The binder covers a largely helical surface of a bacterial YdhG-like domain-containing protein, where a nonpolar patch is bordered by both acidic and basic side chains. None of these designs has been made or assayed, and all structures and outcomes are computed.

Target sequence: MSAPVVPADVVLALSRHPARVRKQLLDIRLTIFATASATGGVGPLTETLKWGEPAYLTEKTRSGTTIRLGISKLAPDKAAVFFNCRTNLVENFRAHFADTFDFEGNRALIVPASMPLEETPLALCLRMALTYHRRDNG

Starting binder, an 80-residue helical miniprotein: SLLERILSLLSPAQDPILIQMWKLVRDYFRTGKLSEAGYKQAHLEWMKKEGKSEKEIENGLKGFDLMAKRFRKARARAAQ

Predicted starting complex, target first:
């Protein structure tokens, strides 16, 4: 597993969260990079801020759609992963994984605090986002 | 991790197959039972709902069977 050193602006953005949520967000960040590395056709990720939140883009390959990390007002004590609401991603995740994740509208997946990420389908959800445009073409 | 192993074994599979395989593997680790027929049927129903052609359905079911076979082989090796 490899991820680049966390950029200073991402460190600062995450520092505003309580330690438990910040730890969750960092673990999800690691999972994003691990999933991208393990999935063919994704290529390098661009890591930046969107409205003060870490965002992950497949700019070089354009294989996927943007993933953002933050918190939801519905559950501010838990990490949230945000997806483009115009995709069918959150709709599909809710249909299949509502026994594991909570959701906010068609925009966010809320990660349980009590379950190790590797016991959840998070990596599969991230793969779907990172290949969103390629699976439609294939 | 479990999901990394699933993704590695199932890397060429389409995402709908991976969803059902994840559930199948999760159930196996929780109960010790493989529910292949049930999750294959779920994949069939999804393809019908999406309007897939008969040829696409046939290929999707073959893809499911291939992934289930890979998981059975991996499980058998781990049991040795």
């Amino acid at each position: 597993m490899s991820a680049p050193v966390v950029p200073a602006d991402v460190v600062l953005a995450l520092s505003r969260h309580p330690a438990r949520v910040r730890k969750q967000l960092l673990d999800i960040r690691l999972t994003i990079f691990a999933t991208a590395s393990a999935t063919g056709g994704v290529g390098p990720l661009t890591e930046t801020l969107k409205w003060g939140e870490p965002a992950y883009l497949t700019e070089k390959t354009r294989s996927g759609t943007t993933i953002r990390l933050g918190i939801s007002k519905l559950a501010p004590d838990k990490a949230a992963v945000f997806f483009n609401c115009r995709t069918n991603l959150v709709e599909n995740f809710r249909a299949h994984f509502a026994d594991t994740f909570d959701f906010e509208g068609n925009r966010a997946l809320i990660v349980p605090a009590s379950m190790p990420l590797e016991e959840t389908p998070l990596a599969l959800c991230l793969r779907m986002a990172l290949t969103y445009h390629r699976r439609d073409n294939g | 991790s479990l999901l990394e192993r699933i993704l590695s074994l199932l890397s060429p599979a389409q995402d709908p197959i991976l969803i059902q395989m994840w559930k199948l593997v999760r159930d196996y680790f929780r109960t010790g039972k493989l529910s292949e027929a049930g999750y294959k049927q779920a994949h069939l129903e999804w393809m019908k709902k999406e309007g897939k052609s008969e040829k696409e359905i046939e290929n999707g079911l073959k893809g499911f069977d291939l992934m289930a076979k890979r998981f059975r082989k991996a499980r058998a090796r781990a049991a040795q």

In the starting model, the binder's helix 2 lays L18, I19 and W22 across the patch around target F97, P121, L124 and M128. Salt bridges flank this core, from binder D15 to target R127 and R135 and from binder R26 to target D99. On helix 1, L3 and L7 rest against target A123. Each binder mutant is built on and compared with the baseline, the best design up to that point.

The mutant L3Y+L18V+I19V ranks far higher than the starting design and becomes the baseline. Y3 keeps the leucine's contact with target A123, adds a hydrogen bond to its backbone and reaches T35. V18 stays on target L124, while V19 retains H96 and F97 and trades M128 for L124. Binder E4, P12 and D15 gain packing on target A38, R127 and L124, respectively. The helices may seat more closely, but no single mutation can be credited.

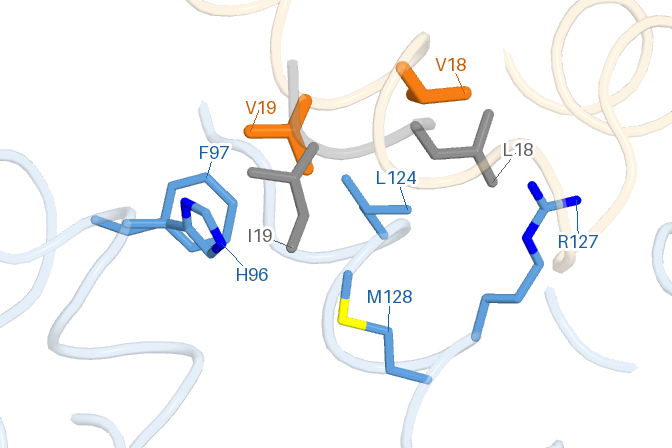
I19V and L18V beside target H96, F97, L124 and M128, with old side chains in gray, new ones in orange and target residues in blue. In every panel, a dashed line is a polar contact in that particular model; only those that persist from model to model count as bonds in the text.

R26A is predicted to destabilize the complex severely. The helix 2 arginine pairs with target D99, and alanine has neither the charge nor the reach to do so. The model no longer places the binder reliably, suggesting that this salt bridge is an anchor.

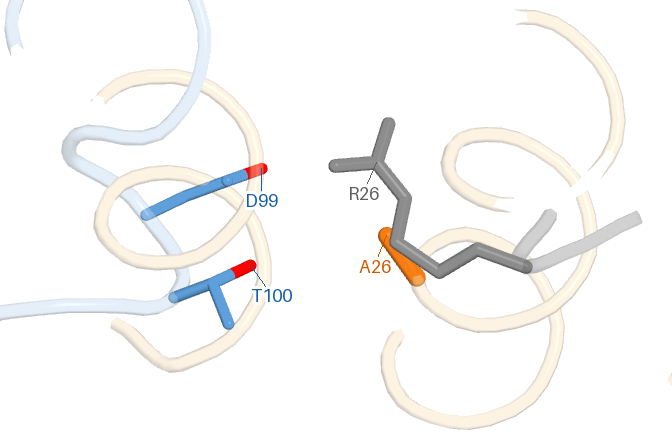
R26A, overlaid on the baseline pose, near target D99 and T100.

D15S also underperforms by a wide margin in silico. In the baseline, D15 forms a salt bridge with target R127 and lies against L124 and M128. Serine is polar but shorter and neutral, and the mutant has no well-defined binding mode, plausibly because the charge pair is gone.

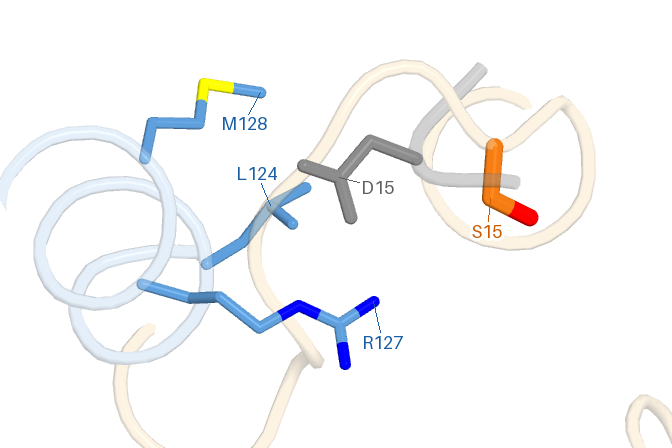
D15S on the baseline pose, with target L124, R127 and M128.

With Y3I+P12D+V19Q, the design is much less likely to bind, by the model. The mutations remove the tyrosine that hydrogen-bonds to target A123, the loop proline beside target R127 and the valine facing target H96, F97 and L124. Burying a polar glutamine or loosening the loop could each be costly, but the docking is too uncertain to separate the effects.

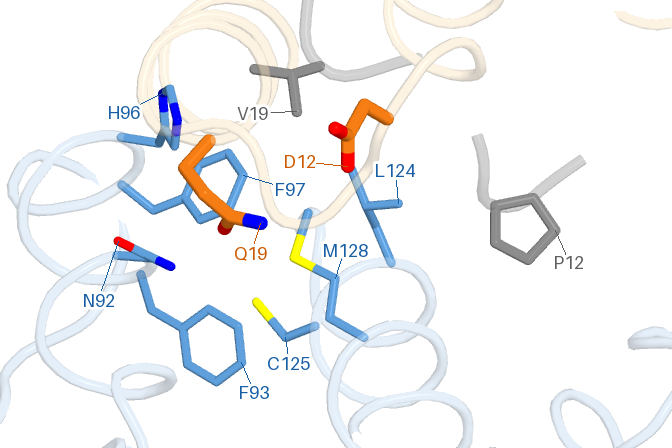
P12D and V19Q superposed on the baseline pose, with target H96, F97, L124 and M128.

K23Y ranks far lower than the baseline. The lysine, on helix 2, only grazes target H96, so its contacts do not explain why the mutant lacks a dependable pose. A rigid ring may fit poorly here, or the positive charge may be useful near target D99.

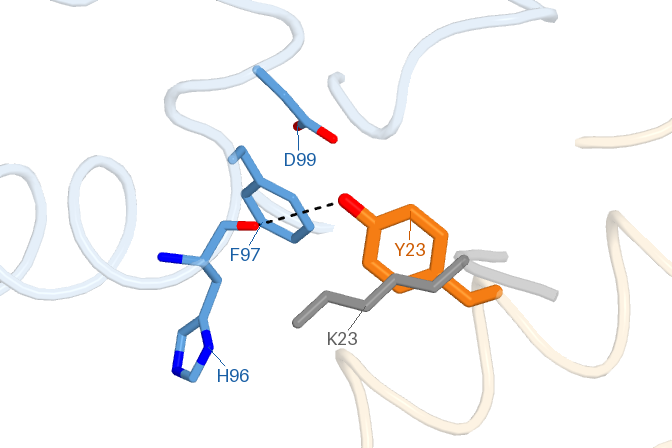
K23Y next to target H96, F97 and D99.

L10E+F71Y+R75Y is predicted to impair binding greatly. Before mutation, the loop residue L10 hydrogen-bonds through its backbone to target R127, while F71 and R75 on helix 4 both contact target E119, the arginine through a salt bridge. Tyrosine cannot supply that charge pair. This is one possible cause, although the mutant's placement is unresolved and the other mutations may contribute.

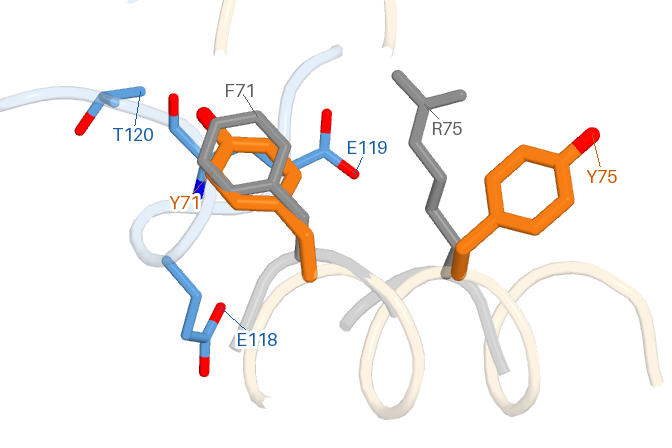
F71Y and R75Y, laid onto the baseline pose, beside target E118, E119 and T120.

The mutant L7E+V19F+K23N underperforms heavily in silico. Baseline L7 nestles against target T35, A38 and R127, a snug site where a carboxylate would probably be costly to bury. Phenylalanine may also crowd the valine's site by target H96, F97 and L124, and asparagine removes the charge of binder K23. With no trustworthy model of the complex, these explanations remain open.

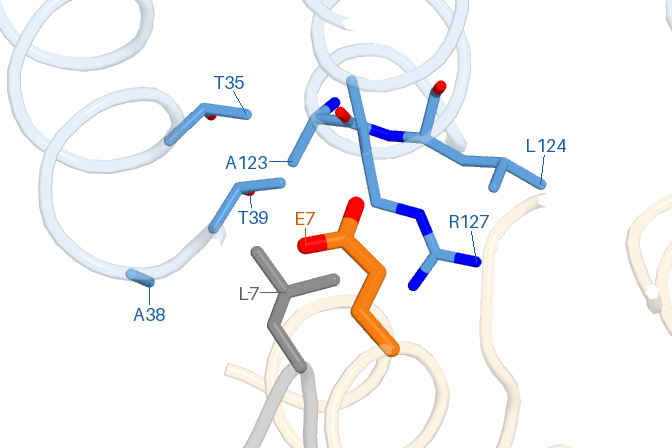
L7E among target T35, A38, A123 and R127.

V19I, which restores the starting residue, is predicted to improve binding and is carried forward. Isoleucine keeps the valine's contacts with target H96, F97 and L124 and extends to M128. One extra carbon on the same branched framework appears to fill the nonpolar site better. The result also suggests that the earlier triple mutant advanced despite I19V.

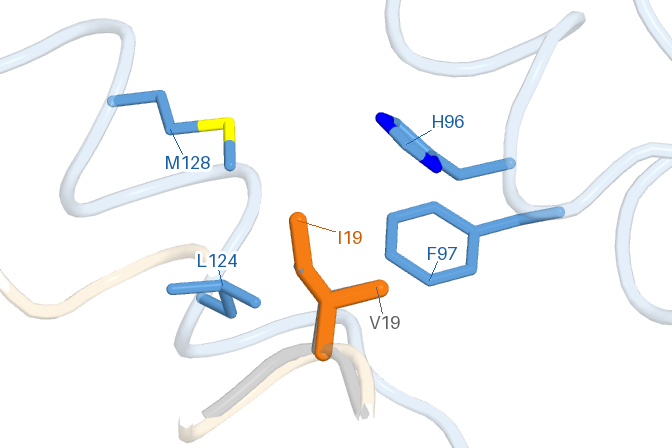
V19I facing target H96, F97, L124 and M128.

Against this new baseline, D15I ranks far lower. Isoleucine still touches target L124 and M128, but the salt bridge to R127 disappears, and binder I19 loses contact with target M128. Nonpolar packing at position 15 seems a poor substitute for the charge.

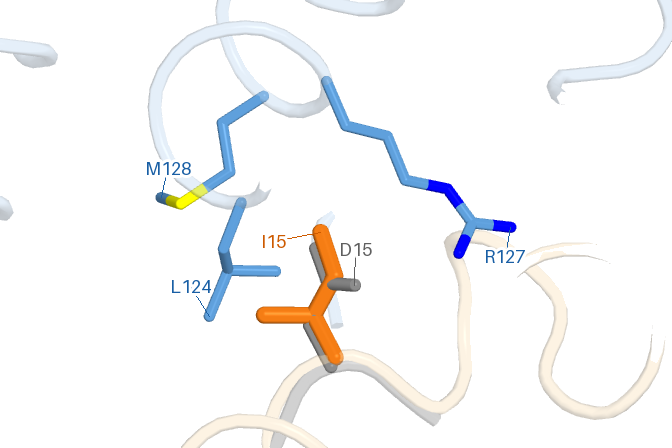
D15I with target L124, R127 and M128.

A13D makes the design much less likely to bind, by the model. Neither alanine nor aspartate holds a steady target contact from this position in the loop before helix 2, and the only loss is the packing of binder D15 on target M128. The contacts do not account for so large an effect.

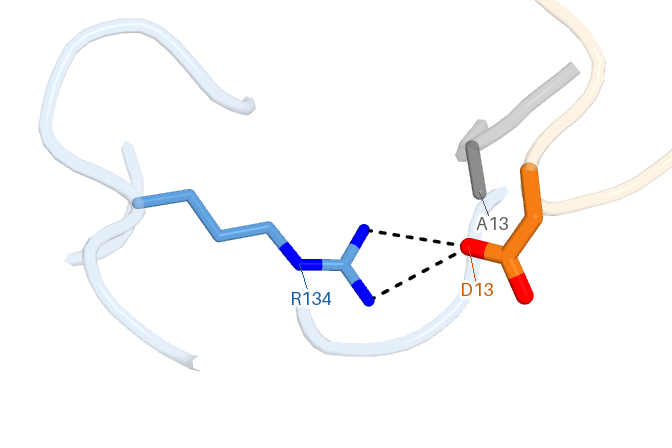
A13D near target R134, with the baseline binder laid onto the mutant's pose.

For D15I+R70M+A76E, the prediction is a strongly destabilized complex. I15 lies against target R127 and M128 but forms no salt bridge, and binder I19 again slips off M128. On helix 4, M70 stays against target E118 without the arginine's hydrogen bond to its backbone, while position 76 has no stable contact before or after. D15I is damaging enough alone that the other mutations cannot be judged.

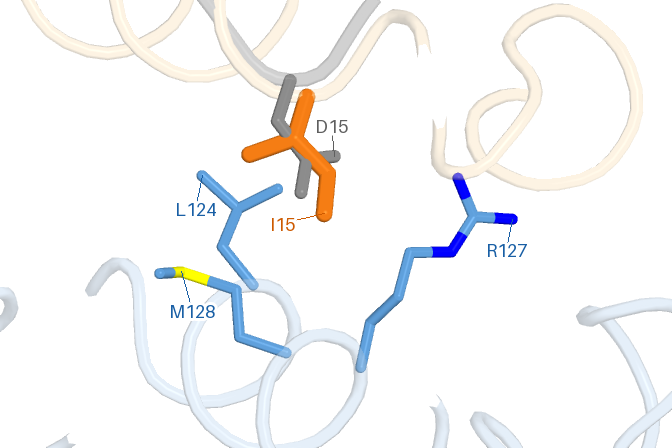
D15I in the triple mutant, beside target L124, R127 and M128.

D15L falls far below the baseline in the ranking. Leucine keeps only the contact with target M128, giving up L124 and the R127 salt bridge. Binder I19 also loses target L124 and M128, and binder E4 loses target A34. Serine, isoleucine and leucine differ in size and shape yet all fare poorly here, which points to the carboxylate as the important feature.

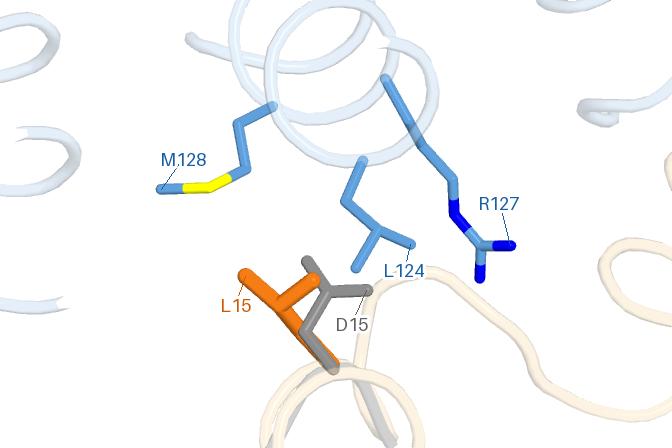
D15L alongside target L124, R127 and M128.

Y3V outperforms the baseline in silico and replaces it. In the preceding model, the helix 1 tyrosine contacts only target A123, and valine merely brushes A34 and A123. Elsewhere, binder A74 gains a contact with target E118, while binder I19 loses M128, so that particular contact seems dispensable. A compact residue may let the whole binder settle more favorably, but the contacts at position 3 do not explain the gain.

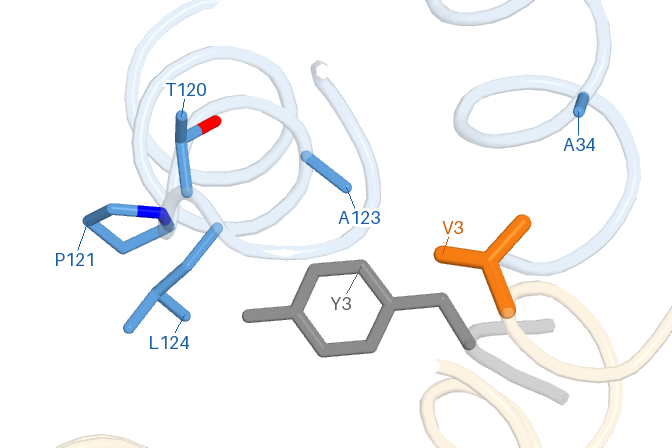
Y3V near target A34, P121 and A123.

E4D+F71H+R77H is predicted to impair binding sharply. In the baseline, E4 on helix 1 rests on target A34 and A38, while on helix 4 F71 meets target E119 and R77 pairs with target E118. The mutations shorten the first side chain, make the second more polar and largely neutralize the third. No reliable pose emerges, and the share of each is unknown.

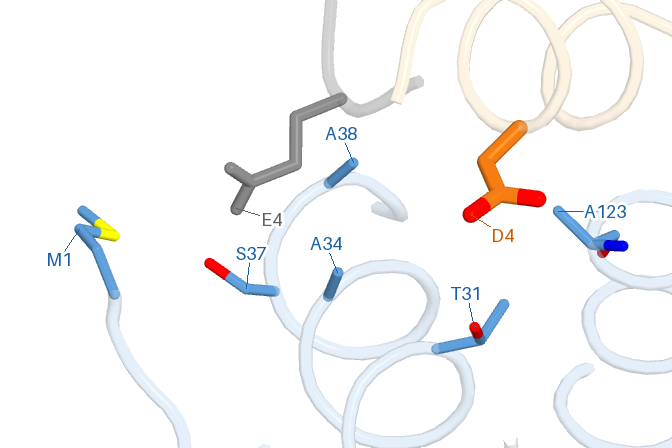
E4D, overlaid on the baseline pose, by target A34, S37 and A38.

The model finds R26L+R70Q+F71H far less likely to bind. Leucine cannot form the salt bridge to target D99, glutamine may not reach the backbone of target E118, and histidine alters the ring lying on target E119. The binder's position becomes uncertain, as it does with R26A, so the loss of R26 could be sufficient.

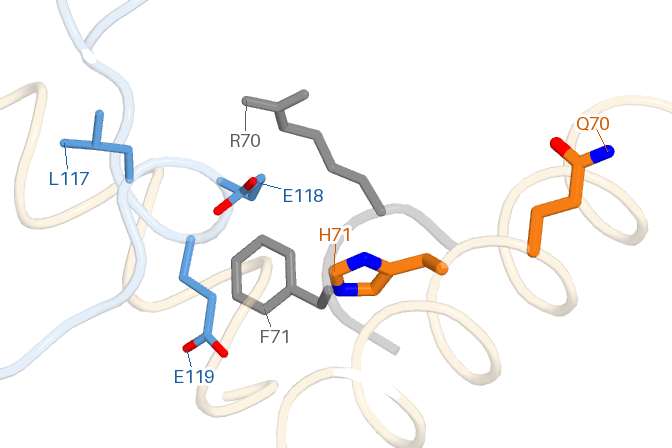
R70Q and F71H on the baseline pose, with target L117, E118 and E119.

F71W underperforms markedly in silico. Phenylalanine sits against target E119, and with tryptophan the model cannot settle on a bound arrangement. The larger ring may not fit between helix 4 and the target, or may disturb the binder's own packing. A specific preference for phenylalanine would also fit the tyrosine and histidine mutants, though those carry other mutations.

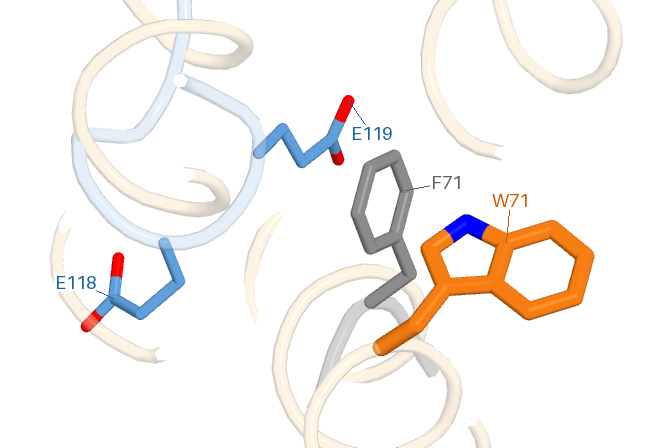
F71W superposed on the baseline pose, beside target E118 and E119.

R77L leaves predicted binding about unchanged and is not adopted. The salt bridge to target E118 is lost, and leucine makes no lasting contact in its place. Binder P12 gains target T39, while binder D15 loses target M128. Unlike the charge pairs on helix 2, this one seems to contribute little, perhaps because it is more exposed to water.

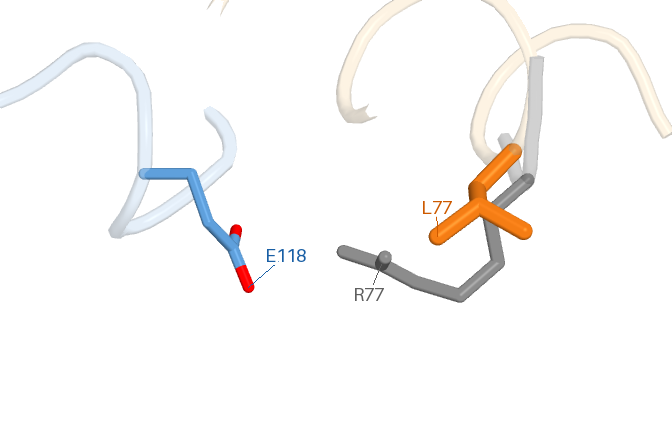
R77L next to target E118.

A13D, now made on the baseline carrying V3, again ranks far lower. The alanine has no persistent target contact, yet this time the mutant cannot be placed with any certainty. Contacts again offer no explanation. Aspartate might reshape the loop that holds target R127, or sit unfavorably close to the like charge of binder D15.

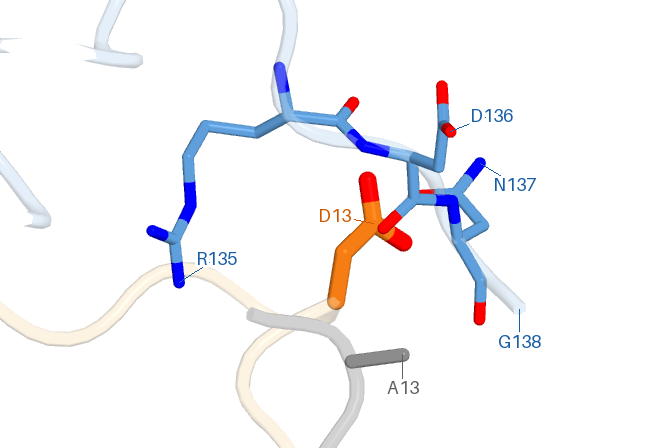
A13D, laid onto the baseline pose, with target R135, D136, N137 and G138.

The best design overall is the baseline established by Y3V, which ranks far higher than the start and has a confidently predicted interface. Because position 19 has returned to isoleucine, its net mutations are L3V+L18V.

Final sequence: SLVERILSLLSPAQDPIVIQMWKLVRDYFRTGKLSEAGYKQAHLEWMKKEGKSEKEIENGLKGFDLMAKRFRKARARAAQ

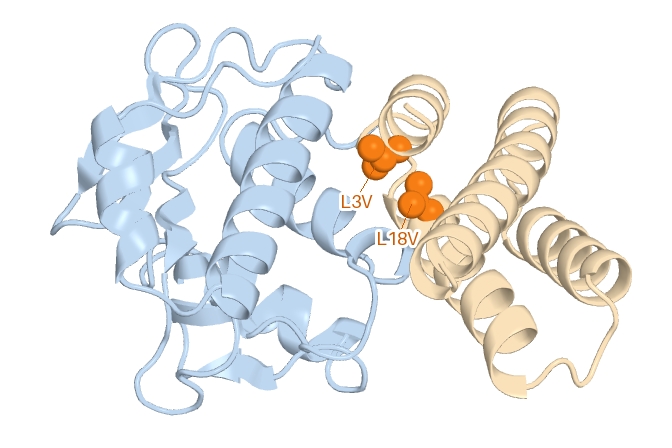
The final complex, with the target in pale blue, the binder in pale orange and the side chains of L3V and L18V as orange spheres.

For this target, the predictions favor a nonpolar helix face with a complementary charge at each end. Binder V18, I19 and W22 cover the patch around target F97, P121 and L124. Isoleucine is preferred to valine at position 19, whereas V18 is never assessed alone and W22 is never varied. The clearest requirements are an acidic side chain at position 15, paired with target R127 and, in the final model, R135, and an arginine at position 26 for target D99.

Around this core, the favored design rests E4 and L7 on the target helix bearing A34, T35 and A38, and offers target R127 backbone hydrogen bonds from L7, L10 and S11. Valine suits position 3 better than tyrosine. Helix 4 meets target E118 and E119 through R70, F71, A74 and R75, with the most direct support for phenylalanine at 71, while R77 appears replaceable. The predictions argue against neutralizing binder D15 or R26, enlarging F71 to tryptophan, or placing aspartate at 13 or tyrosine at 23, even though these last two positions make little direct contact with the target.